Side-chain replacements in a minibinder against a bacterial VOC domain-containing protein

A phenylalanine on a helix was the most distinctive residue of this site on a bacterial VOC domain-containing protein. The site also took in a loop rich in aspartate and asparagine, and strands bearing aliphatic side chains.

Target sequence: MRMKLRNVLIVVKDIEKSKQFYHDLFGLDMVLDNDGNMILTEGLVLQEEKIWREFLQKEIIPENHSCELYFEERDIEAFVQKLERLYPSVKYVNRLMTHSWGQKVIRFYDLDGNLIEVGTPM

Starting binder, 89 residues: GLADIDRLLVSVQKALARLESIEPQVEEDEYRSAAAGYRALIAKAKRVRAEYPGDEAALKAYEIEIREELMGLSFRLYDIYEAVKEANQ

This is the structural model for those sequences.
Amino acid sequence: MRMKLRNVLIVVKDIEKSKQFYHDLFGLDMVLDNDGNMILTEGLVLQEEKIWREFLQKEIIPENHSCELYFEERDIEAFVQKLERLYPSVKYVNRLMTHSWGQKVIRFYDLDGNLIEVGTPM
Amino acid sequence: GLADIDRLLVSVQKALARLESIEPQVEEDEYRSAAAGYRALIAKAKRVRAEYPGDEAALKAYEIEIREELMGLSFRLYDIYEAVKEANQ
Repeated sequence: MRMKLRNVLIVVKDIEKSKQFYHDLFGLDMVLDNDGNMILTEGLVLQEEKIWREFLQKEIIPENHSCELYFEERDIEAFVQKLERLYPSVKYVNRLMTHSWGQKVIRFYDLDGNLIEVGTPM
Repeated sequence: GLADIDRLLVSVQKALARLESIEPQVEEDEYRSAAAGYRALIAKAKRVRAEYPGDEAALKAYEIEIREELMGLSFRLYDIYEAVKEANQ
């Protein structure tokens, strides 16, 4: 039996704002709300930073680039227009670019410095 | 404090209600086991608030314990939802 990657947990300061962010951009919805821990569709878990710091006894380091969330989008230009319209203060790592093999990608941070990449299907 | 325990109690009760709402679609042994877990945690939270109303150190320790237990139950409920969703496809 092969193990499954069941969930990915990201740390956020304001769980309700992050819920709205991931809904607005990626259509994710709340599945379970556990008071400072929220499971969204697609297995993404939002974890309140204050609780997580108490749990781990470690600093939470935004913009650390240790991982990224990757989302696939066929109409990436429309996605970028939506991103700029809804979240004009978003901080980019790279603007929309095209790789030499034709794939288009964009990289930016969520509200808490978690790295996101959106790319066209390969 | 007591407010944290009360918010957690509400969350556990809501999660149990969510599980109960899909009971006909859940395998019987899995439903019974998951529901028992939520009911036990509800009982624990109620006991903690009754036994330690002014003991902030005890309330904090139990808050952490209850959060850990709720997390485990919630991942289990998430798995149940995924299994129900797959069966409906």

The binder met the target mainly through helix 3, with support from helix 1. Every structure and effect described here came from computational prediction, and none was measured. Each variant was made from, and compared with, the best design up to that point, called the reference.

1. Arg7→Glu/Arg67→Pro was predicted to be severely damaging. In the reference, these arginines, on helices 1 and 3 respectively, both formed salt bridges with target Asp35; the variant could not be placed reliably on the target. Glutamate might have repelled Asp35 and proline might have disrupted helix 3, but their effects could not be separated.

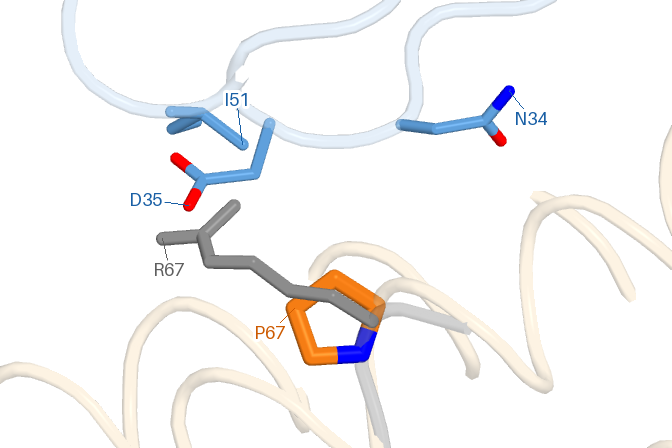
Arg67→Pro, laid onto the reference pose near target Asn34, Asp35 and Ile51, with the old side chain gray, the new one orange and target residues blue. In every panel, a dashed line is a polar contact in that particular model; the text counts only contacts that most of the models share.

2. With Arg18→Ile/Ser74→Ile/Tyr78→Trp, computed binding went down sharply. Arg18 on helix 1 had hydrogen-bonded to the backbone of target Val31, while Ser74 and Tyr78 on helix 3 had bonded to target Asn34 and the Gly43 backbone, respectively. All three replacements removed the bonding groups, and no dependable binding arrangement emerged.

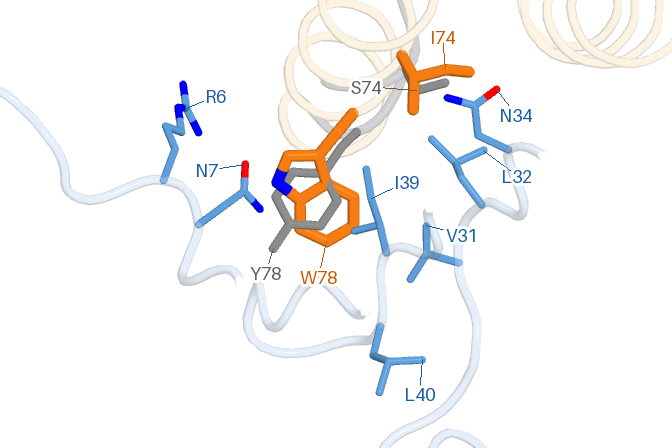
Tyr78→Trp and Ser74→Ile, with target residues including Val31, Leu32, Asn34 and Ile39.

3. Ser74→Ile alone was predicted to bind far worse. Isoleucine could not reproduce serine's hydrogen bond to target Asn34, and the binder's placement again became uncertain. The position probably needed a small polar side chain, and this replacement could have sufficed to explain variant 2.

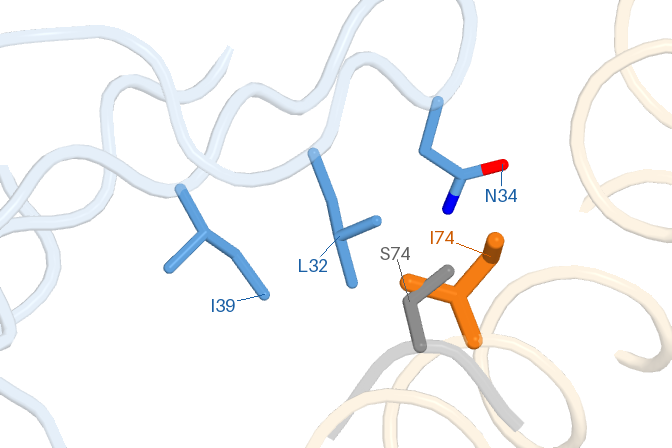
Ser74→Ile beside target Leu32, Asn34 and Ile39.

4. The modelled interface deteriorated greatly with Ser11→Glu/Arg67→Lys. Ser11 on helix 1 had rested against target Asn34, and Arg67 had engaged both the backbone and the carboxylate of target Asp35. The variant had no trustworthy pose. Lysine kept the charge but lacked arginine's broad hydrogen-bonding group, and glutamate may have been unwelcome near the acidic loop.

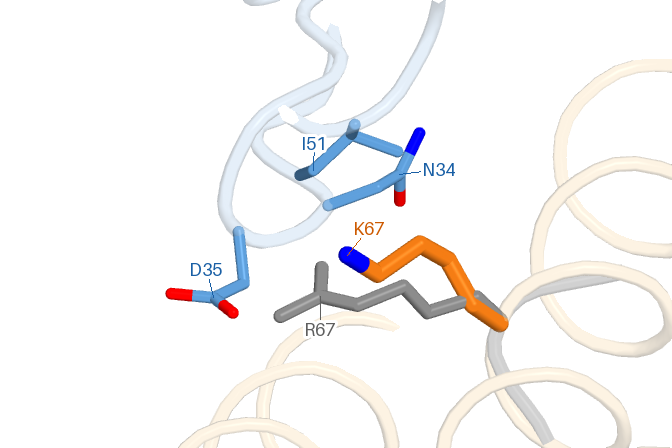
Arg67→Lys, overlaid on the reference pose, with target Asn34, Asp35 and Ile51.

5. Leu8→Asn/Ser11→Tyr brought a large fall in computed binding. On helix 1, Leu8 had only grazed target Asp35, while Ser11 lay against target Asn34. The new complex was too uncertain to interpret, though crowding by tyrosine or asparagine's low helix propensity could have contributed.

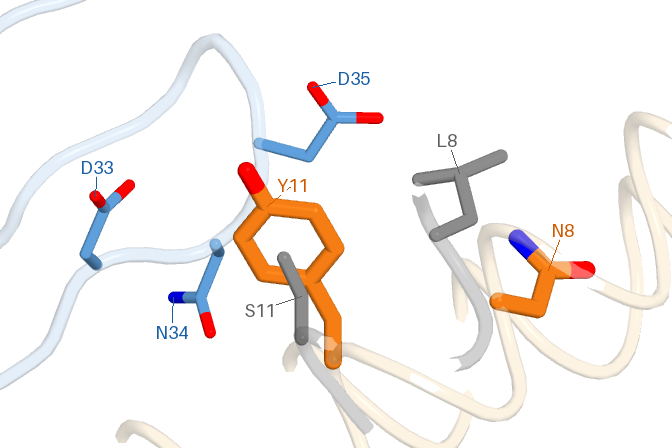
Ser11→Tyr and Leu8→Asn near target Asp33, Asn34 and Asp35.

6. Arg7→Leu/Lys60→Leu/Arg67→Val was predicted to be highly damaging. The arginines had paired with target Asp35, and Lys60 on helix 3 with target Glu54. Hydrocarbon side chains could offer these acids no salt bridges, which plausibly explained why no convincing complex formed. The starting design remained the reference.

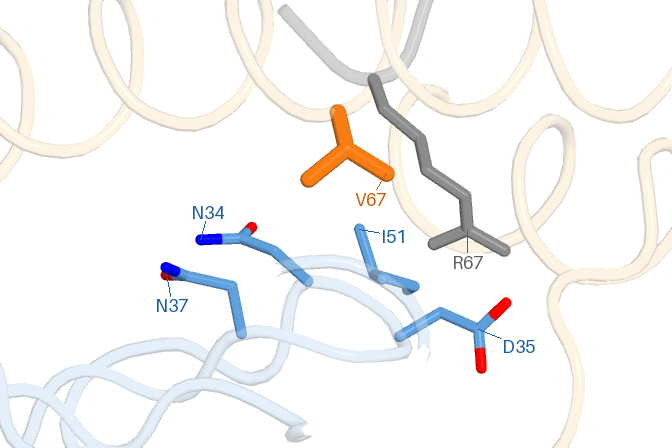
Arg67→Val with target Asn34, Asp35, Asn37 and Ile51.

7. Glu68→Lys improved the modelled interface and was carried forward. Both side chains lay against target Phe55 from helix 3, and binder Tyr81 lost its contact with target Val31, so the contacts did not explain the gain. A positive charge may have better suited the neighborhood of target Glu54.

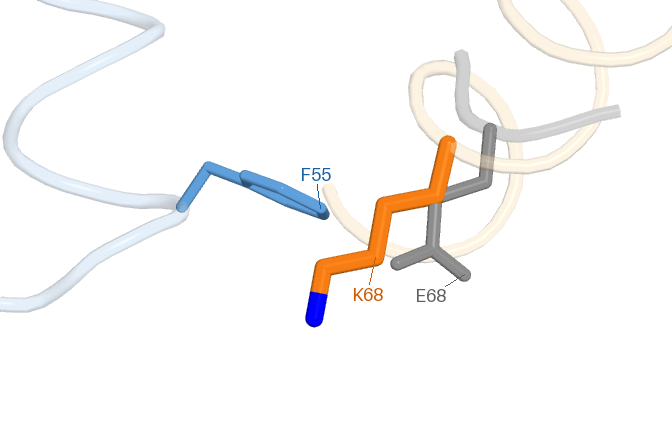
Glu68→Lys beside target Phe55.

8. Arg7→Lys was predicted to bind worse. Lysine retained the salt bridge to target Asp35 and also packed against that residue, while binder Asp79 and Tyr81 gained packing on target Arg6 and Val31, respectively. Nothing in these contacts accounted for the decline, but conserving the charge was evidently insufficient.

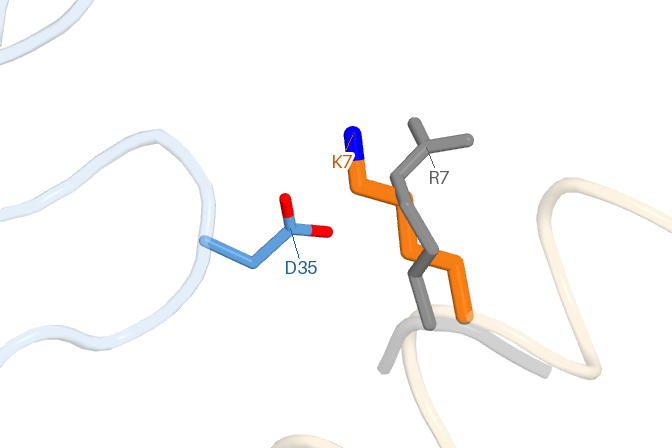
Arg7→Lys next to target Asp35.

9. Computed binding went up with Asp79→Ala, which joined the reference. This helix 3 position traded a salt bridge with target Arg6 for simple packing against it. Elsewhere, binder Tyr81 regained target Val31, and binder Glu86 formed a salt bridge with target Lys4. The original ion pair may not have repaid the cost of stripping water from its charges, and alanine also favors a helix.

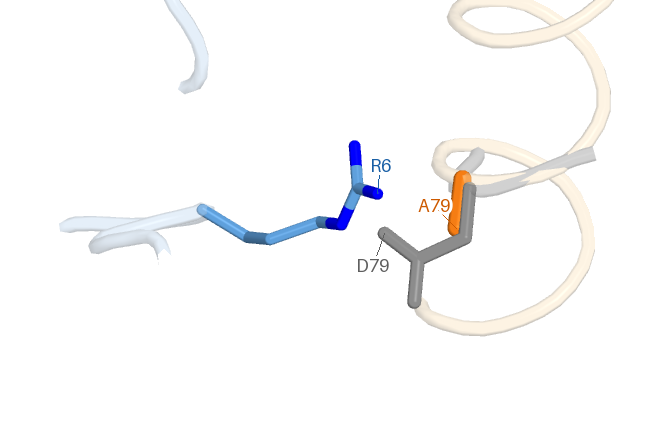
Asp79→Ala next to target Arg6.

10. Ile64→Val made the modelled interface deteriorate. From helix 3, valine still touched target Phe55 as isoleucine had, but with one carbon fewer it probably covered the ring less fully.

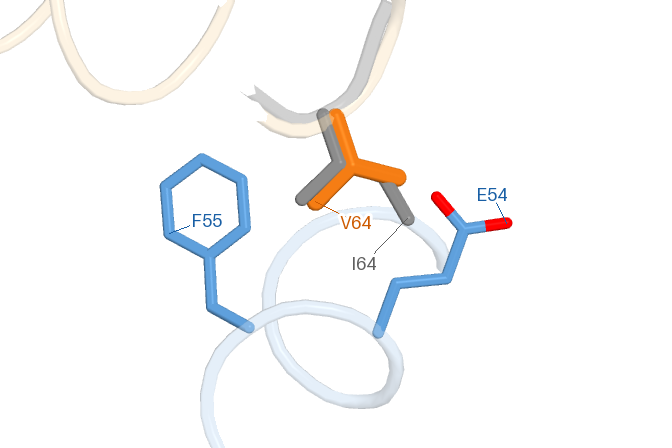
Ile64→Val with target Glu54 and Phe55.

11. Ile64→Arg sent computed binding steeply down. Packing on target Phe55 gave way to a glancing contact with target Glu54, and binder Arg67 also lost its contact with the ring. A nearby opposite charge apparently could not substitute for hydrophobic fit.

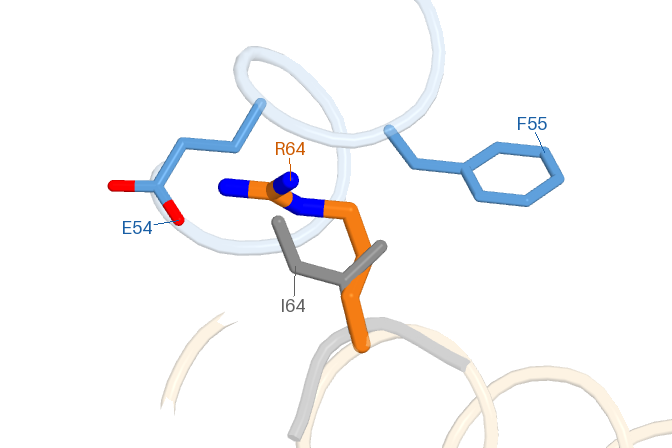
Ile64→Arg with target Glu54 and Phe55.

12. Tyr78→Phe/Tyr81→Met was predicted to be advantageous, and both replacements were kept. Phe78 gave up the hydrogen bond to the backbone of target Gly43 and the contact with target Asn7, but stayed against Ile39 and Gly43 and reached Val31. Met81, also on helix 3, covered target Val31 and Leu32 as tyrosine had. These largely nonpolar strands may have preferred side chains without hydroxyls, although neither replacement was tested alone.

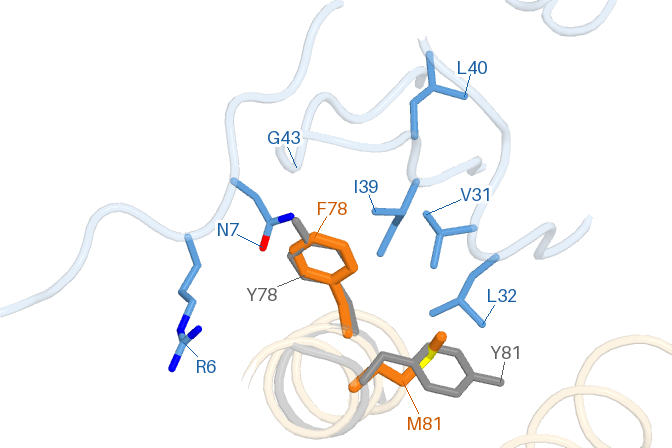
Tyr78→Phe and Tyr81→Met, with target residues including Asn7, Val31, Leu32, Ile39 and Gly43.

13. Arg7→Leu/Ile64→Lys/Leu77→Ile was predicted to bind much worse. Leu7 lost the salt bridge to target Asp35, and Lys64 merely brushed target Glu54 and Phe55, whereas Ile77 on helix 3 preserved the packing on target Leu32. The first two replacements were the likelier causes, in line with variants 8, 10 and 11.

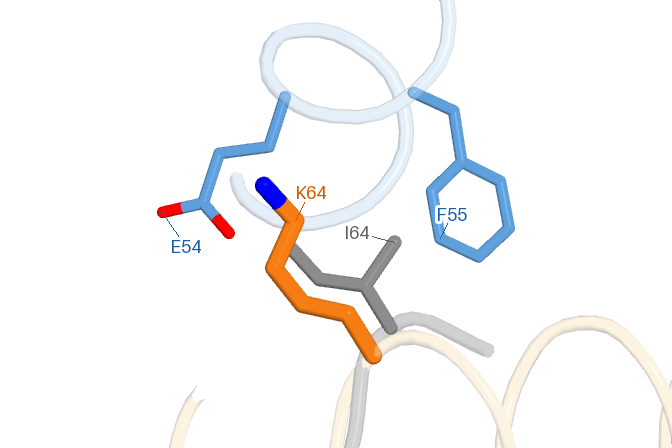
Ile64→Lys near target Glu54 and Phe55.

14. With Ala15→Asn/Glu27→Asp/Leu70→Gln, the modelled interface improved, and all three entered the reference. Asn15 on helix 1 hydrogen-bonded to target Asn34, where alanine had made no consistent contact. Gln70 on helix 3 packed against Asn34 as leucine had, and binder loop position 27 had no stable target contact in either form. Binder Ser11 exchanged its packing on Asn34 for a hydrogen bond to the backbone of target Asp33. The added hydrogen bonds were a plausible cause, but no single replacement could be credited.

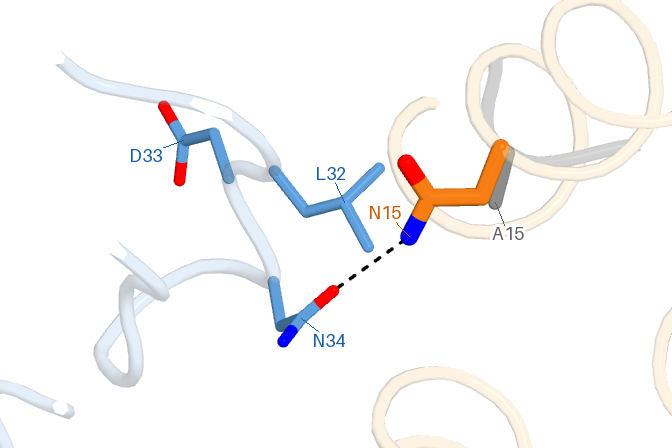
Ala15→Asn with target Leu32, Asp33 and Asn34.

15. Arg67→Met lowered computed binding. Methionine kept the contact with target Ile51 but lost Phe55, along with both polar links to Asp35. New packing by binder Arg7 and Leu8 on target Asp35, and by binder Met71 on target Asn37, apparently did not compensate.

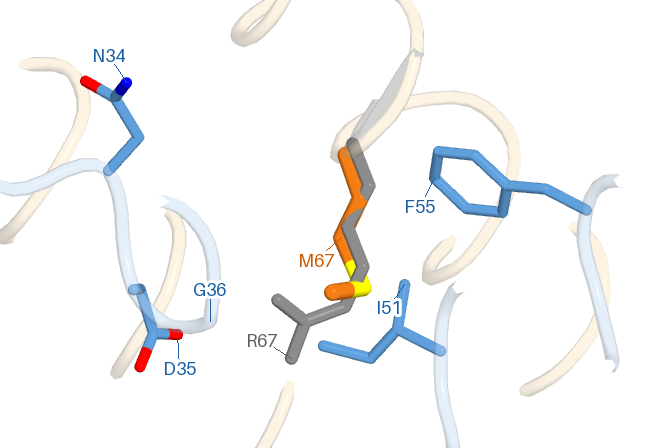
Arg67→Met among target Asn34, Asp35, Gly36, Ile51 and Phe55.

16. Leu8→Val was predicted to be tolerated, with essentially no change, and was not adopted. Either side chain only skimmed the target loop around Asp35, suggesting a peripheral position. Binder Ser11 returned from its bond with target Asp33 to packing on Asn34, and binder Lys60 gained packing on target Glu54.

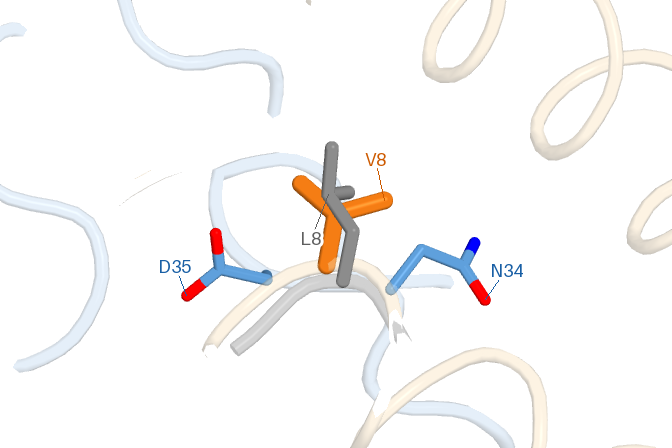
Leu8→Val near target Asn34 and Asp35.

17. Gln70→Ser/Met81→Leu left computed binding about level, so the reference stood. Ser70 scarcely reached target Asn34, and Leu81 kept target Leu32 but lost Val31. The links from binder Ser11 to target Asp33 and from binder Glu86 to target Lys4 also disappeared, while Ser11 settled against Asn34. The lost contacts therefore seemed dispensable, unless opposing effects cancelled.

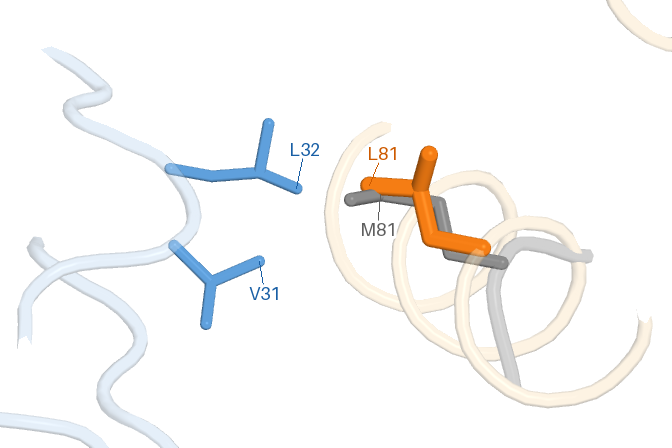
Met81→Leu beside target Val31 and Leu32.

The best design overall was variant 14, which carried Ala15→Asn/Glu27→Asp/Glu68→Lys/Leu70→Gln/Tyr78→Phe/Asp79→Ala/Tyr81→Met and was predicted to bind far better than the start, with a confidently modelled interface.

Final sequence: GLADIDRLLVSVQKNLARLESIEPQVDEDEYRSAAAGYRALIAKAKRVRAEYPGDEAALKAYEIEIRKEQMGLSFRLFAIMEAVKEANQ

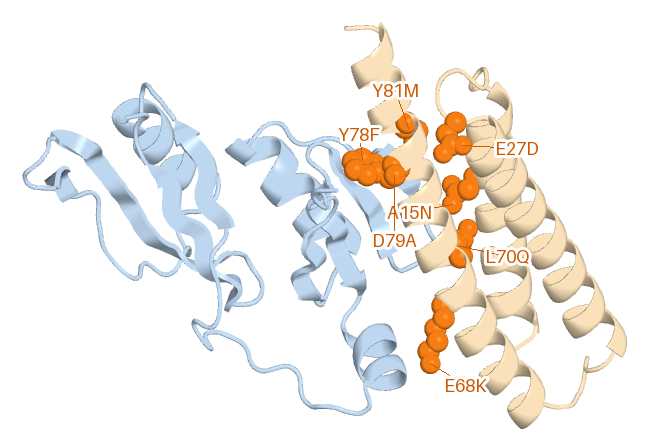
The whole final complex, with the target pale blue, the binder pale orange and side chains that differ from the start as orange spheres.

The predictions favored a binder that matched each part of the site chemically. At the target's polar loop, they favored arginines at binder positions 7 and 67 for Asp35, and a small hydrogen-bonding serine at 74 for Asn34, with Asn15 as a likely second partner. At target Phe55, they favored isoleucine at binder position 64, accompanied by Met71 and Lys68, with Lys60 pairing with target Glu54. Over the target's strands, the preferred binder face was nonpolar: Phe75, Leu77, Phe78, Ala79 and Met81. Binder positions 8, 70 and 81 allowed some variation. The predictions argued against replacing either arginine, even with lysine, against a shorter or positively charged side chain at 64, and against a bulky hydrophobic one at 74.